Side chains at the interface of a nanobody and a Pseudomonas PII-like protein

A histidine on a loop was the most distinctive residue of this site on the target, a PII-like signaling protein from Pseudomonas. Next to it lay a glutamine, a leucine, a helix bearing a tryptophan and several charged residues, and a second loop. The binder was a nanobody (VHH), numbered here sequentially along its chain. All structures and binding effects were model predictions, so experiments might show something different.

Target sequence: MNGFQLTFFTEQSTNYQHLPLGEWLVDFAKRQGVLGATLVSGTEGLDHLGHLHTAHFLSGADHPVTVTISTDEIGCDRLLEALAKESFSLSHIKLPIEYGRVGQAKN

Starting nanobody: QVQLAESGGGLVQPGGSLRLSCSASGGDINEYSVGWYRQAPGKQRELVASIGVAGSDLTNYADSVKGRFTISRDNVEKRVYLEMNNLKPEDTAVYYCNAAWSRDEYWGQGTQVTVSS

Folding the sequences together gives this model.
Amino acid sequence: MNGFQLTFFTEQSTNYQHLPLGEWLVDFAKRQGVLGATLVSGTEGLDHLGHLHTAHFLSGADHPVTVTISTDEIGCDRLLEALAKESFSLSHIKLPIEYGRVGQAKN
Amino acid sequence: QVQLAESGGGLVQPGGSLRLSCSASGGDINEYSVGWYRQAPGKQRELVASIGVAGSDLTNYADSVKGRFTISRDNVEKRVYLEMNNLKPEDTAVYYCNAAWSRDEYWGQGTQVTVSS
């Protein structure tokens, strides 16, 4: 099966509509019916503006957060079109993927 | 124009319970993320709890109210509630409903909650 993986970049302290943006994105993806979504907190990251985001004790606790969403081909366009109606601006990476299941159910 | 109305405030003894309600006129509250804020005299307004739009599972709570307060919505009645249990004197404040979508944001006029012996 062919589809896309979208990756969005934000921080733990970033909110949208009084909710953590990373959690908001996972919830939004769930409501759109995507194949799956994962939120990951990192310890250190460099953004496209050259800002270093770190969980180092002395620099505060603003962890980099990524949200990875897997979609089928139609679901990707639908998700991006729906997100375009929101007031935030997020950079994303879009990767073509092939997806499926492995293993078998008993009997 | 969307206008929000809060209700359910009042005077209650410590350990008591209240249920606040927020509704909208001129719009549909189901289309908005909703936050409950409170402001005590001499303090800044603070977020107490928030809930995503209708159909969302997302909620968030301030640490000071976790386990005591519950935010919820009724999509049929088009209301958002704040159930406040085990109330303490430090919960005394004016409570405000806030509805947000994209760049649109609306505030209610507030309802007084007083927790006193």

In the starting model, that histidine, His18, was surrounded by the binder's Tyr37, Leu47, Ser50 and Asn98, while the target's Gln17 met Ser33 and Ala100. CDR2 lay along the target helix, and CDR3 reached the target's Ser87. Each trial was built on, and compared with, the best design so far, which I call the reference.

The first trial combined A54L in CDR2 with W101R and S102G in CDR3, and was predicted to impair binding severely. Ala54 had made no lasting contact, Trp101 had grazed the target's Gln17 and Glu86, and the backbone of Ser102 had hydrogen-bonded to its Ser87. The variant could not be placed reliably, and the blame could not be assigned to one substitution.

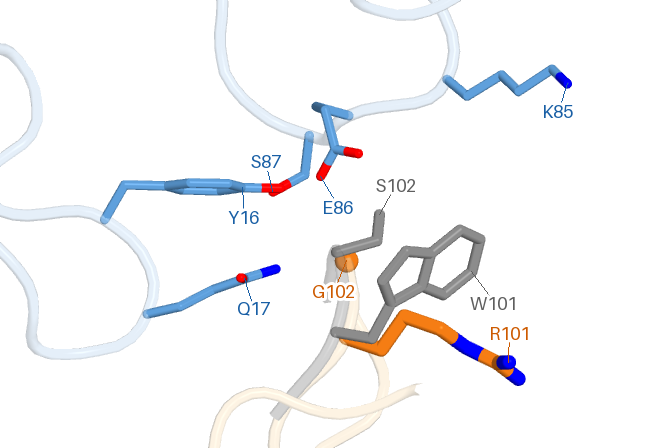
S102G and W101R laid onto the earlier pose near target Gln17, Glu86 and Ser87, with old side chains gray, new ones orange and target residues blue. Only one of the repeated predictions is pictured each time, with dashes for its possible hydrogen bonds; the discussion ignores those that don't recur across predictions.

W101R alone was favored by the calculation and became the reference. Arginine brushed the target's Gln17, as tryptophan had, and no longer reached Glu86. No salt bridge appeared, so the contacts did not explain the gain. The previous failure evidently required at least one of the other substitutions.

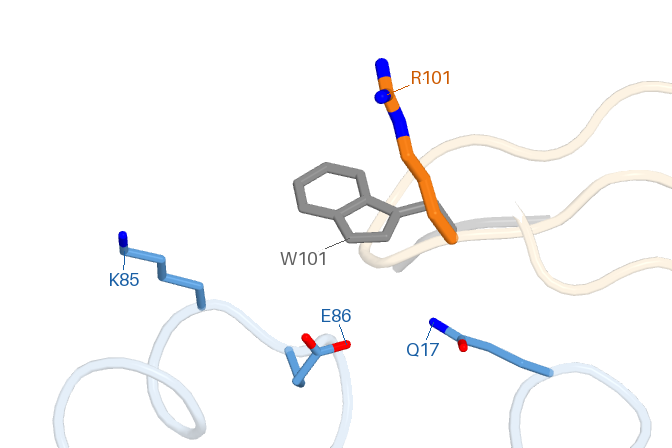
W101R with the target's Gln17, Lys85 and Glu86.

Next came V53P in CDR2 with S102Y, a pair predicted to improve binding. Pro53 touched the target's Arg31 more lightly than valine had. Tyr102 kept the backbone bond to Ser87 and added side-chain packing against the target's Lys85 and Glu86, whose methylene groups can support an aromatic ring. Contact with Gln17 also shifted from the binder's Ser33 toward Ala100, although the serine's hydrogen bond remained. The tyrosine was a plausible contributor, but the substitutions were tested together and both were carried forward.

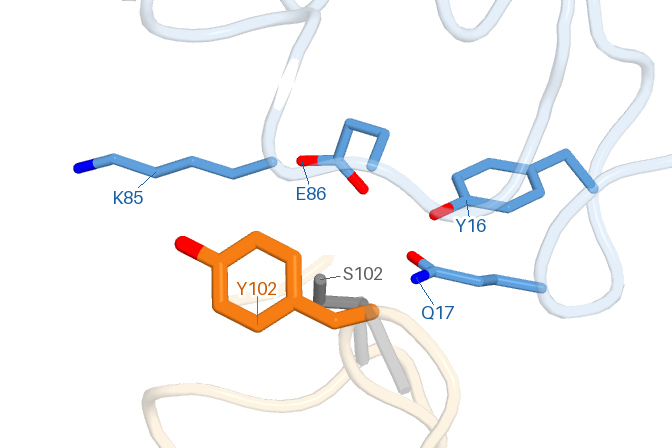
S102Y beside target residues Tyr16, Gln17, Lys85 and Glu86.

The calculation strongly disfavored L58F, in CDR2. Leu58 had nestled among the target's Leu19, Glu23, Trp24 and Asp27, and with phenylalanine no dependable complex emerged. The ring was still hydrophobic, which suggested that its size or flat shape did not suit the hollow.

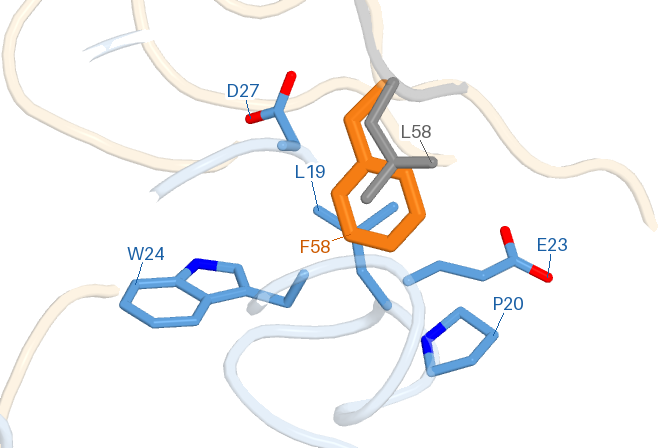
L58F superimposed on the earlier pose, among the target's Leu19, Glu23, Trp24 and Asp27.

S33D, in CDR1, was predicted to impair binding greatly. The serine had hydrogen-bonded to the target's Gln17, whereas the aspartate variant had no trustworthy placement. Burying a carboxylate near the target's Leu19 and Trp24, without a compensating charge, may have been too costly.

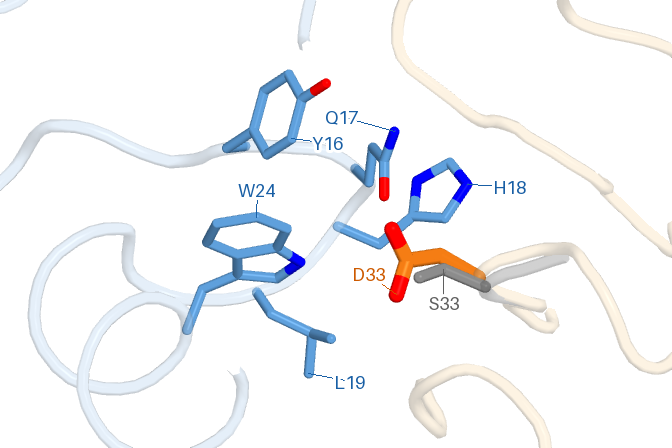
S33D laid onto the earlier pose near the target's Gln17, Leu19 and Trp24.

With N98S in CDR3, binding was predicted to improve, and this design became the reference. Asn98 had both touched and hydrogen-bonded to the target's His18. Serine did the same and added a bond through its backbone. Elsewhere in the binder, Ser33 settled against Gln17 again and Leu47 lost contact with His18. The shorter side chain perhaps let the histidine approach the main chain more closely.

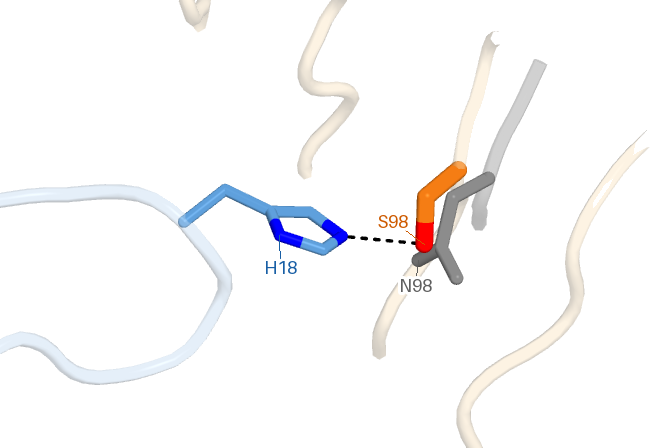
N98S next to the target's His18.

A trial changing S56R, D57G and L58V together was heavily disfavored by the calculation. In this stretch of CDR2, Ser56 and the backbone of Asp57 had hydrogen-bonded to the target's Asp27, Asp57 had formed a salt bridge with its Lys30, and Leu58 had filled the hollow by Trp24. The variant's position was uncertain. Losing the salt bridge, loosening the loop or shortening the leucine could each have contributed.

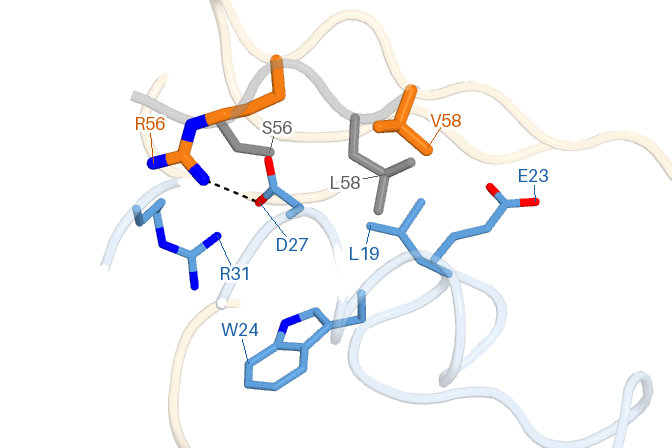
L58V and S56R with the target's Leu19, Trp24, Asp27 and Arg31.

For L58D, the prediction was a large impairment of binding, with no reliable arrangement of the chains. It put a negative charge where leucine had lain against the target's Leu19 and Trp24, and between its acidic Glu23 and Asp27. Together with the phenylalanine result, this suggested that the position needed both a nonpolar side chain and the right shape.

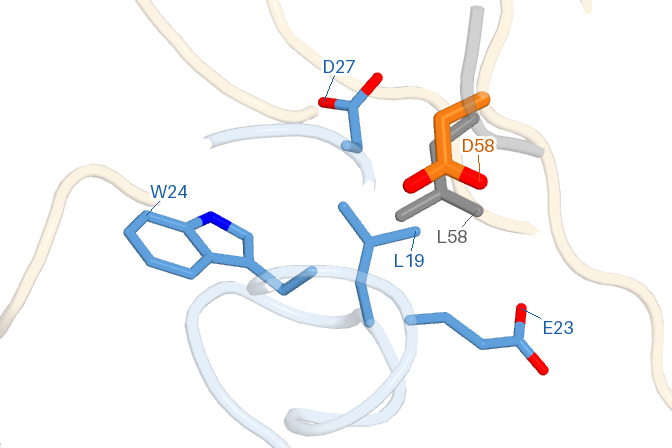
L58D placed on the earlier pose by the target's Leu19, Glu23, Trp24 and Asp27.

P53N, R101S and Y102A together left predicted binding about unchanged, so the reference stayed. Positions 53 and 101 still only skimmed the target's Arg31 and Gln17, respectively. Alanine at 102 lost Lys85 but retained contact with Glu86 and the backbone bond to Ser87. The aromatic ring seemed dispensable in this combination, although opposing effects could have cancelled.

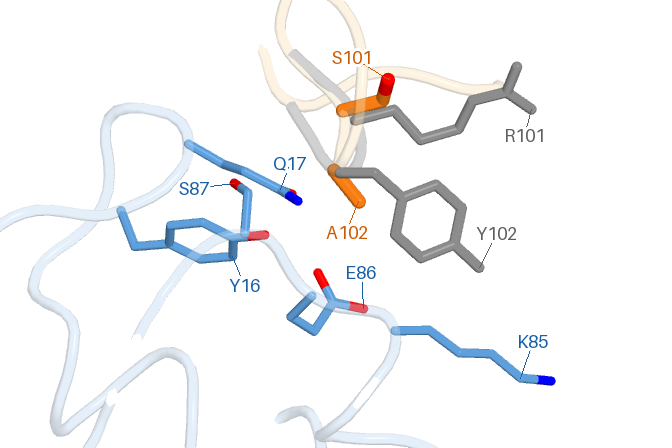
Y102A and R101S near the target's Gln17, Lys85, Glu86 and Ser87.

Y102Q was neither favored nor disfavored by the calculation, and tyrosine was retained. Glutamine lay against the target's Lys85, gave up Glu86, and made backbone hydrogen bonds to Tyr16 as well as Ser87. A long polar side chain could apparently stand in for the ring.

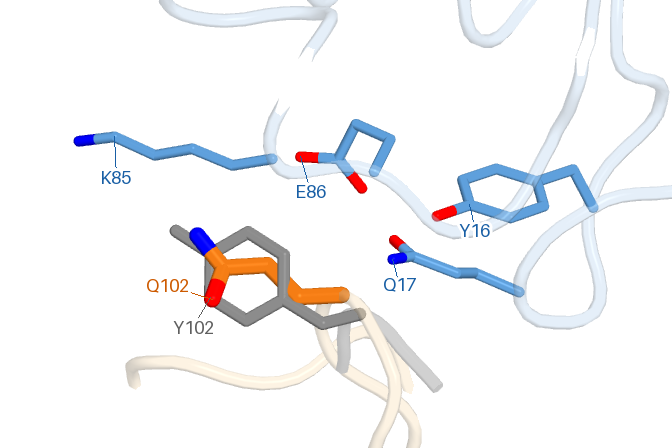
Y102Q with the target's Tyr16, Gln17, Lys85 and Glu86.

The combination of S50L and D57W in CDR2 with R103Q in CDR3 was predicted to impair binding sharply. Leu50 still touched the target's His18 and Leu19, but had no hydroxyl to bond to the His18 backbone. Trp57 kept its backbone bond to Asp27 and traded the Lys30 salt bridge for packing on Val26, Asp27 and Lys30. Gln103 rested on the target's Ser87 as arginine had.

Elsewhere, the binder's Gly55 gained a backbone bond to Lys30, but Ser98 lost its backbone bond to His18, Ser33 its packing on Gln17, and Asn60 its contact with the target's Pro20. The extra surface on the helix apparently did not repay a looser hold on the histidine loop, though no substitution was isolated.

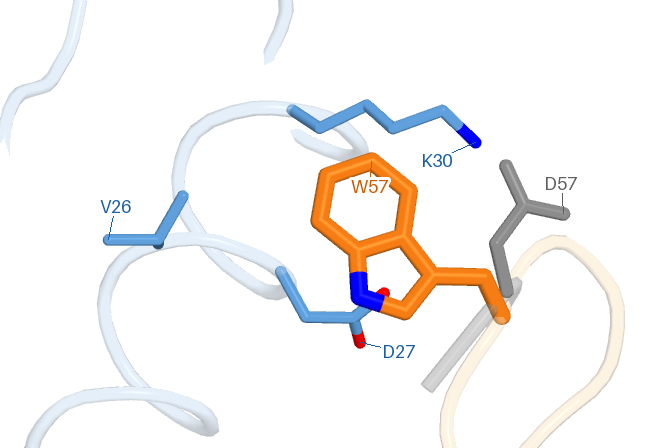
D57W with the target's Val26, Asp27 and Lys30.

E105L, in CDR3, made essentially no difference to predicted binding and was not kept. Both side chains only grazed the target's His18, so the position was probably too peripheral for its charge to matter.

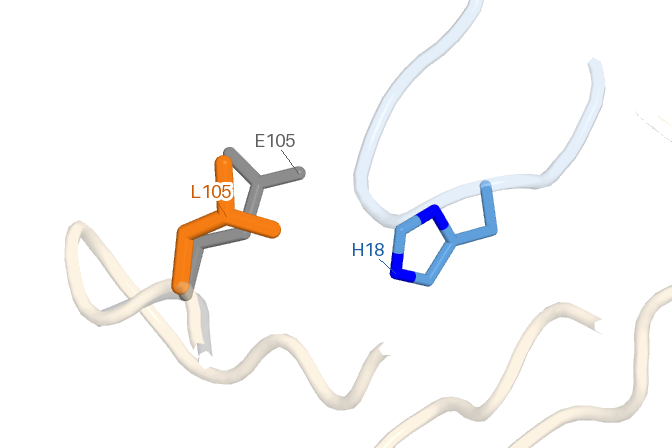
E105L near the target's His18.

The calculation disfavored Y102V. Valine stayed against the target's Glu86 but lost both Lys85 and the backbone bond to Ser87, which tyrosine, alanine and glutamine had all preserved. Branching next to the main chain may have disturbed the geometry of that bond.

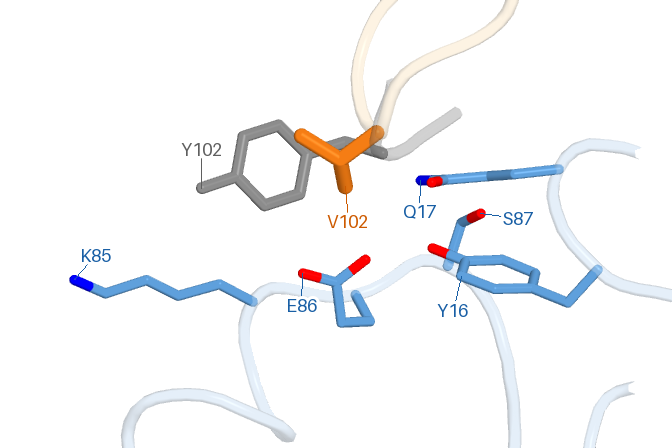
Y102V with the target's Lys85, Glu86 and Ser87.

S33N, S56G and D57S together were predicted to improve binding, giving a new reference. Asn33 kept serine's interactions with the target's Gln17 and reached further, hydrogen-bonding to Trp24 and touching Leu19. Gly56 gave up the hydrogen bond to Asp27 and only brushed the helix. Ser57 retained the backbone bond to Asp27 and replaced the Lys30 salt bridge with a hydrogen bond.

New backbone bonds also formed from the binder's Leu58 to Asp27, and from Arg101 and Tyr102 to Gln17. Asparagine's neutral amide seemed well suited to linking the target's loop and helix, while removing Asp57 may have eased repulsion from Asp27. The credit belonged to the set as a whole.

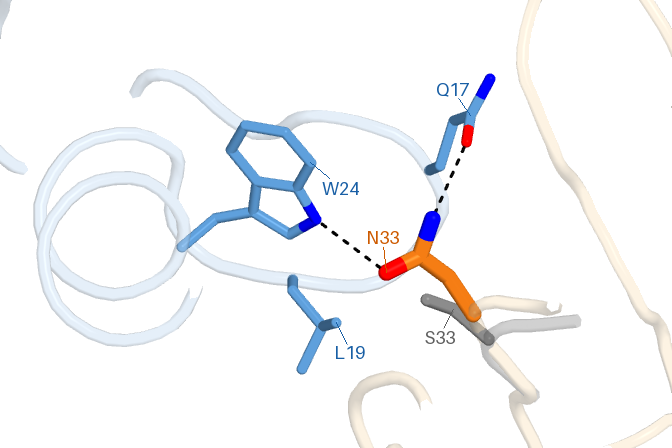
S33N among the target's Gln17, Leu19 and Trp24.

In this background, Y102S was strongly disfavored by the calculation. Serine preserved the backbone bonds to the target's Gln17 and Ser87 and added a hydrogen bond to the Lys85 backbone, but no longer packed against Lys85 or Glu86. Every tolerated replacement for tyrosine had kept some of that packing, so hydrogen bonds alone seemed insufficient here. The contacts did not fully explain the size of the loss.

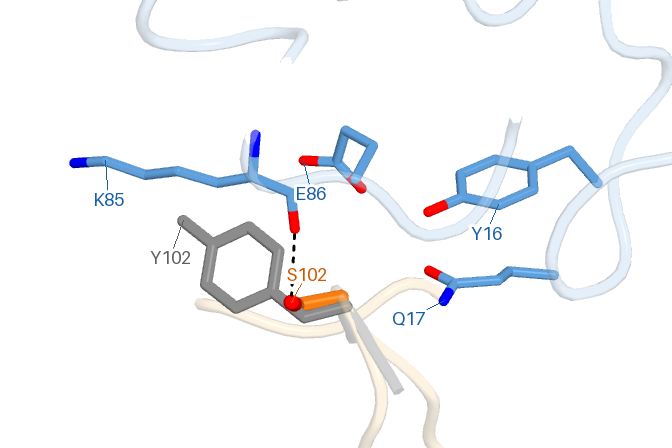
Y102S beside the target's Tyr16, Gln17, Lys85 and Glu86.

Combining N33L and G35N in CDR1 with S57W was predicted to impair binding badly, and left no credible complex. Leucine could not make the hydrogen bonds of Asn33 to the target's Gln17 and Trp24. Asn35 added bulk where glycine had just touched His18, and tryptophan removed the hydroxyl that had bonded to Lys30. Any of these might have been responsible.

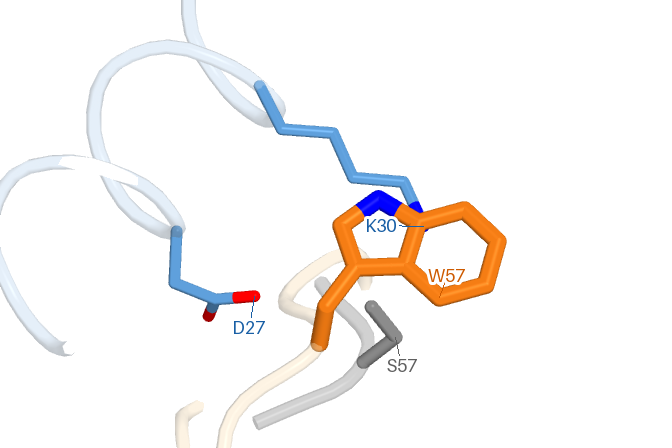
S57W laid onto the earlier pose by the target's Asp27 and Lys30.

N33W, too, was heavily disfavored by the calculation. Asparagine had fitted among the target's Gln17, Leu19 and Trp24, whereas the tryptophan variant could not be positioned with confidence. An indole was probably too large for a place that had accepted only small, neutral, polar residues.

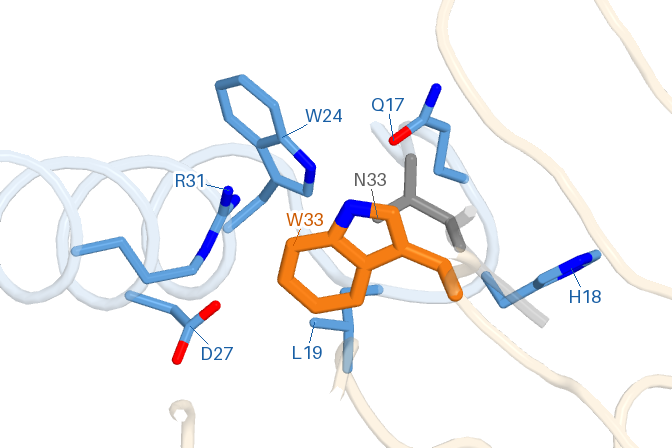
N33W superimposed on the earlier pose, with the target's Gln17, His18, Leu19 and Trp24.

A100H, in CDR3, brought a large predicted impairment of binding. Alanine's methyl group had rested on the target's Gln17, but histidine found no stable contact and the binder shifted. Ser50 lost its packing on His18, Ser98 a hydrogen bond to it, and Asn60 its contact with Pro20. The larger ring presumably could not fit without displacing the binder from that loop.

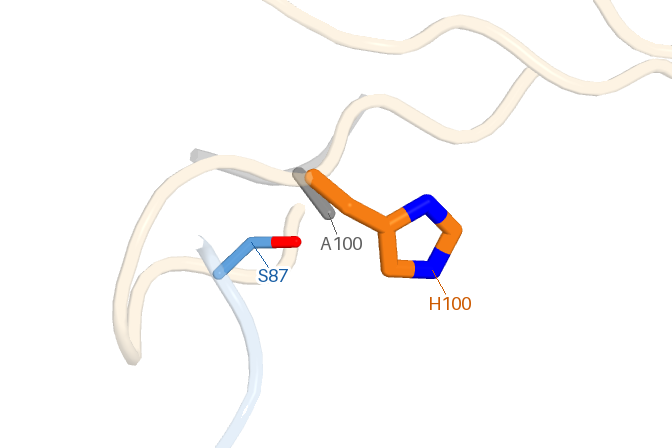
A100H with the target's Ser87, the old binder laid onto the new pose.

The best design overall was the reference reached with S33N, S56G and D57S, which also carried W101R, V53P, S102Y and N98S. It was predicted to bind far better than the starting nanobody, and its interface was modelled with confidence.

Final nanobody: QVQLAESGGGLVQPGGSLRLSCSASGGDINEYNVGWYRQAPGKQRELVASIGPAGGSLTNYADSVKGRFTISRDNVEKRVYLEMNNLKPEDTAVYYCSAARYRDEYWGQGTQVTVSS

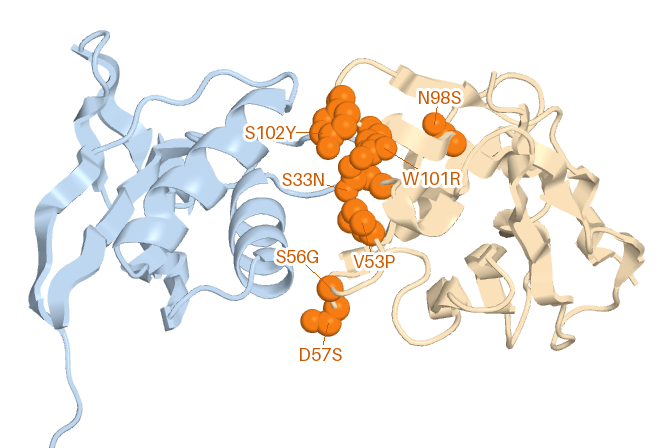
The whole final complex, with the target pale blue, the binder pale orange and side chains that differ from the start as orange spheres.

Taken together, the predictions favored compact, neutral side chains around the target's Gln17 and His18. Tyr37, Ser50 and Ser98 supplied hydrogen bonds to the histidine, Ala100 left room for the glutamine, and Asn33 linked Gln17 to Trp24. Along the target helix, they favored leucine at 58 in the hollow by Leu19 and Trp24. Gly56 and Ser57, supported only as part of a combination, went with backbone bonding to Asp27 and a neutral contact with Lys30. At binder position 102, tyrosine, or glutamine in the background tested, offered side-chain packing on the Lys85 and Glu86 patch while preserving the backbone bond to Ser87.

The predictions argued against negative charge or an aromatic ring at binder positions 33 and 58, added bulk at 100, and valine or serine at 102. The lightly touching positions 53, 101 and 105 appeared more forgiving, although arginine was preferred to tryptophan at 101.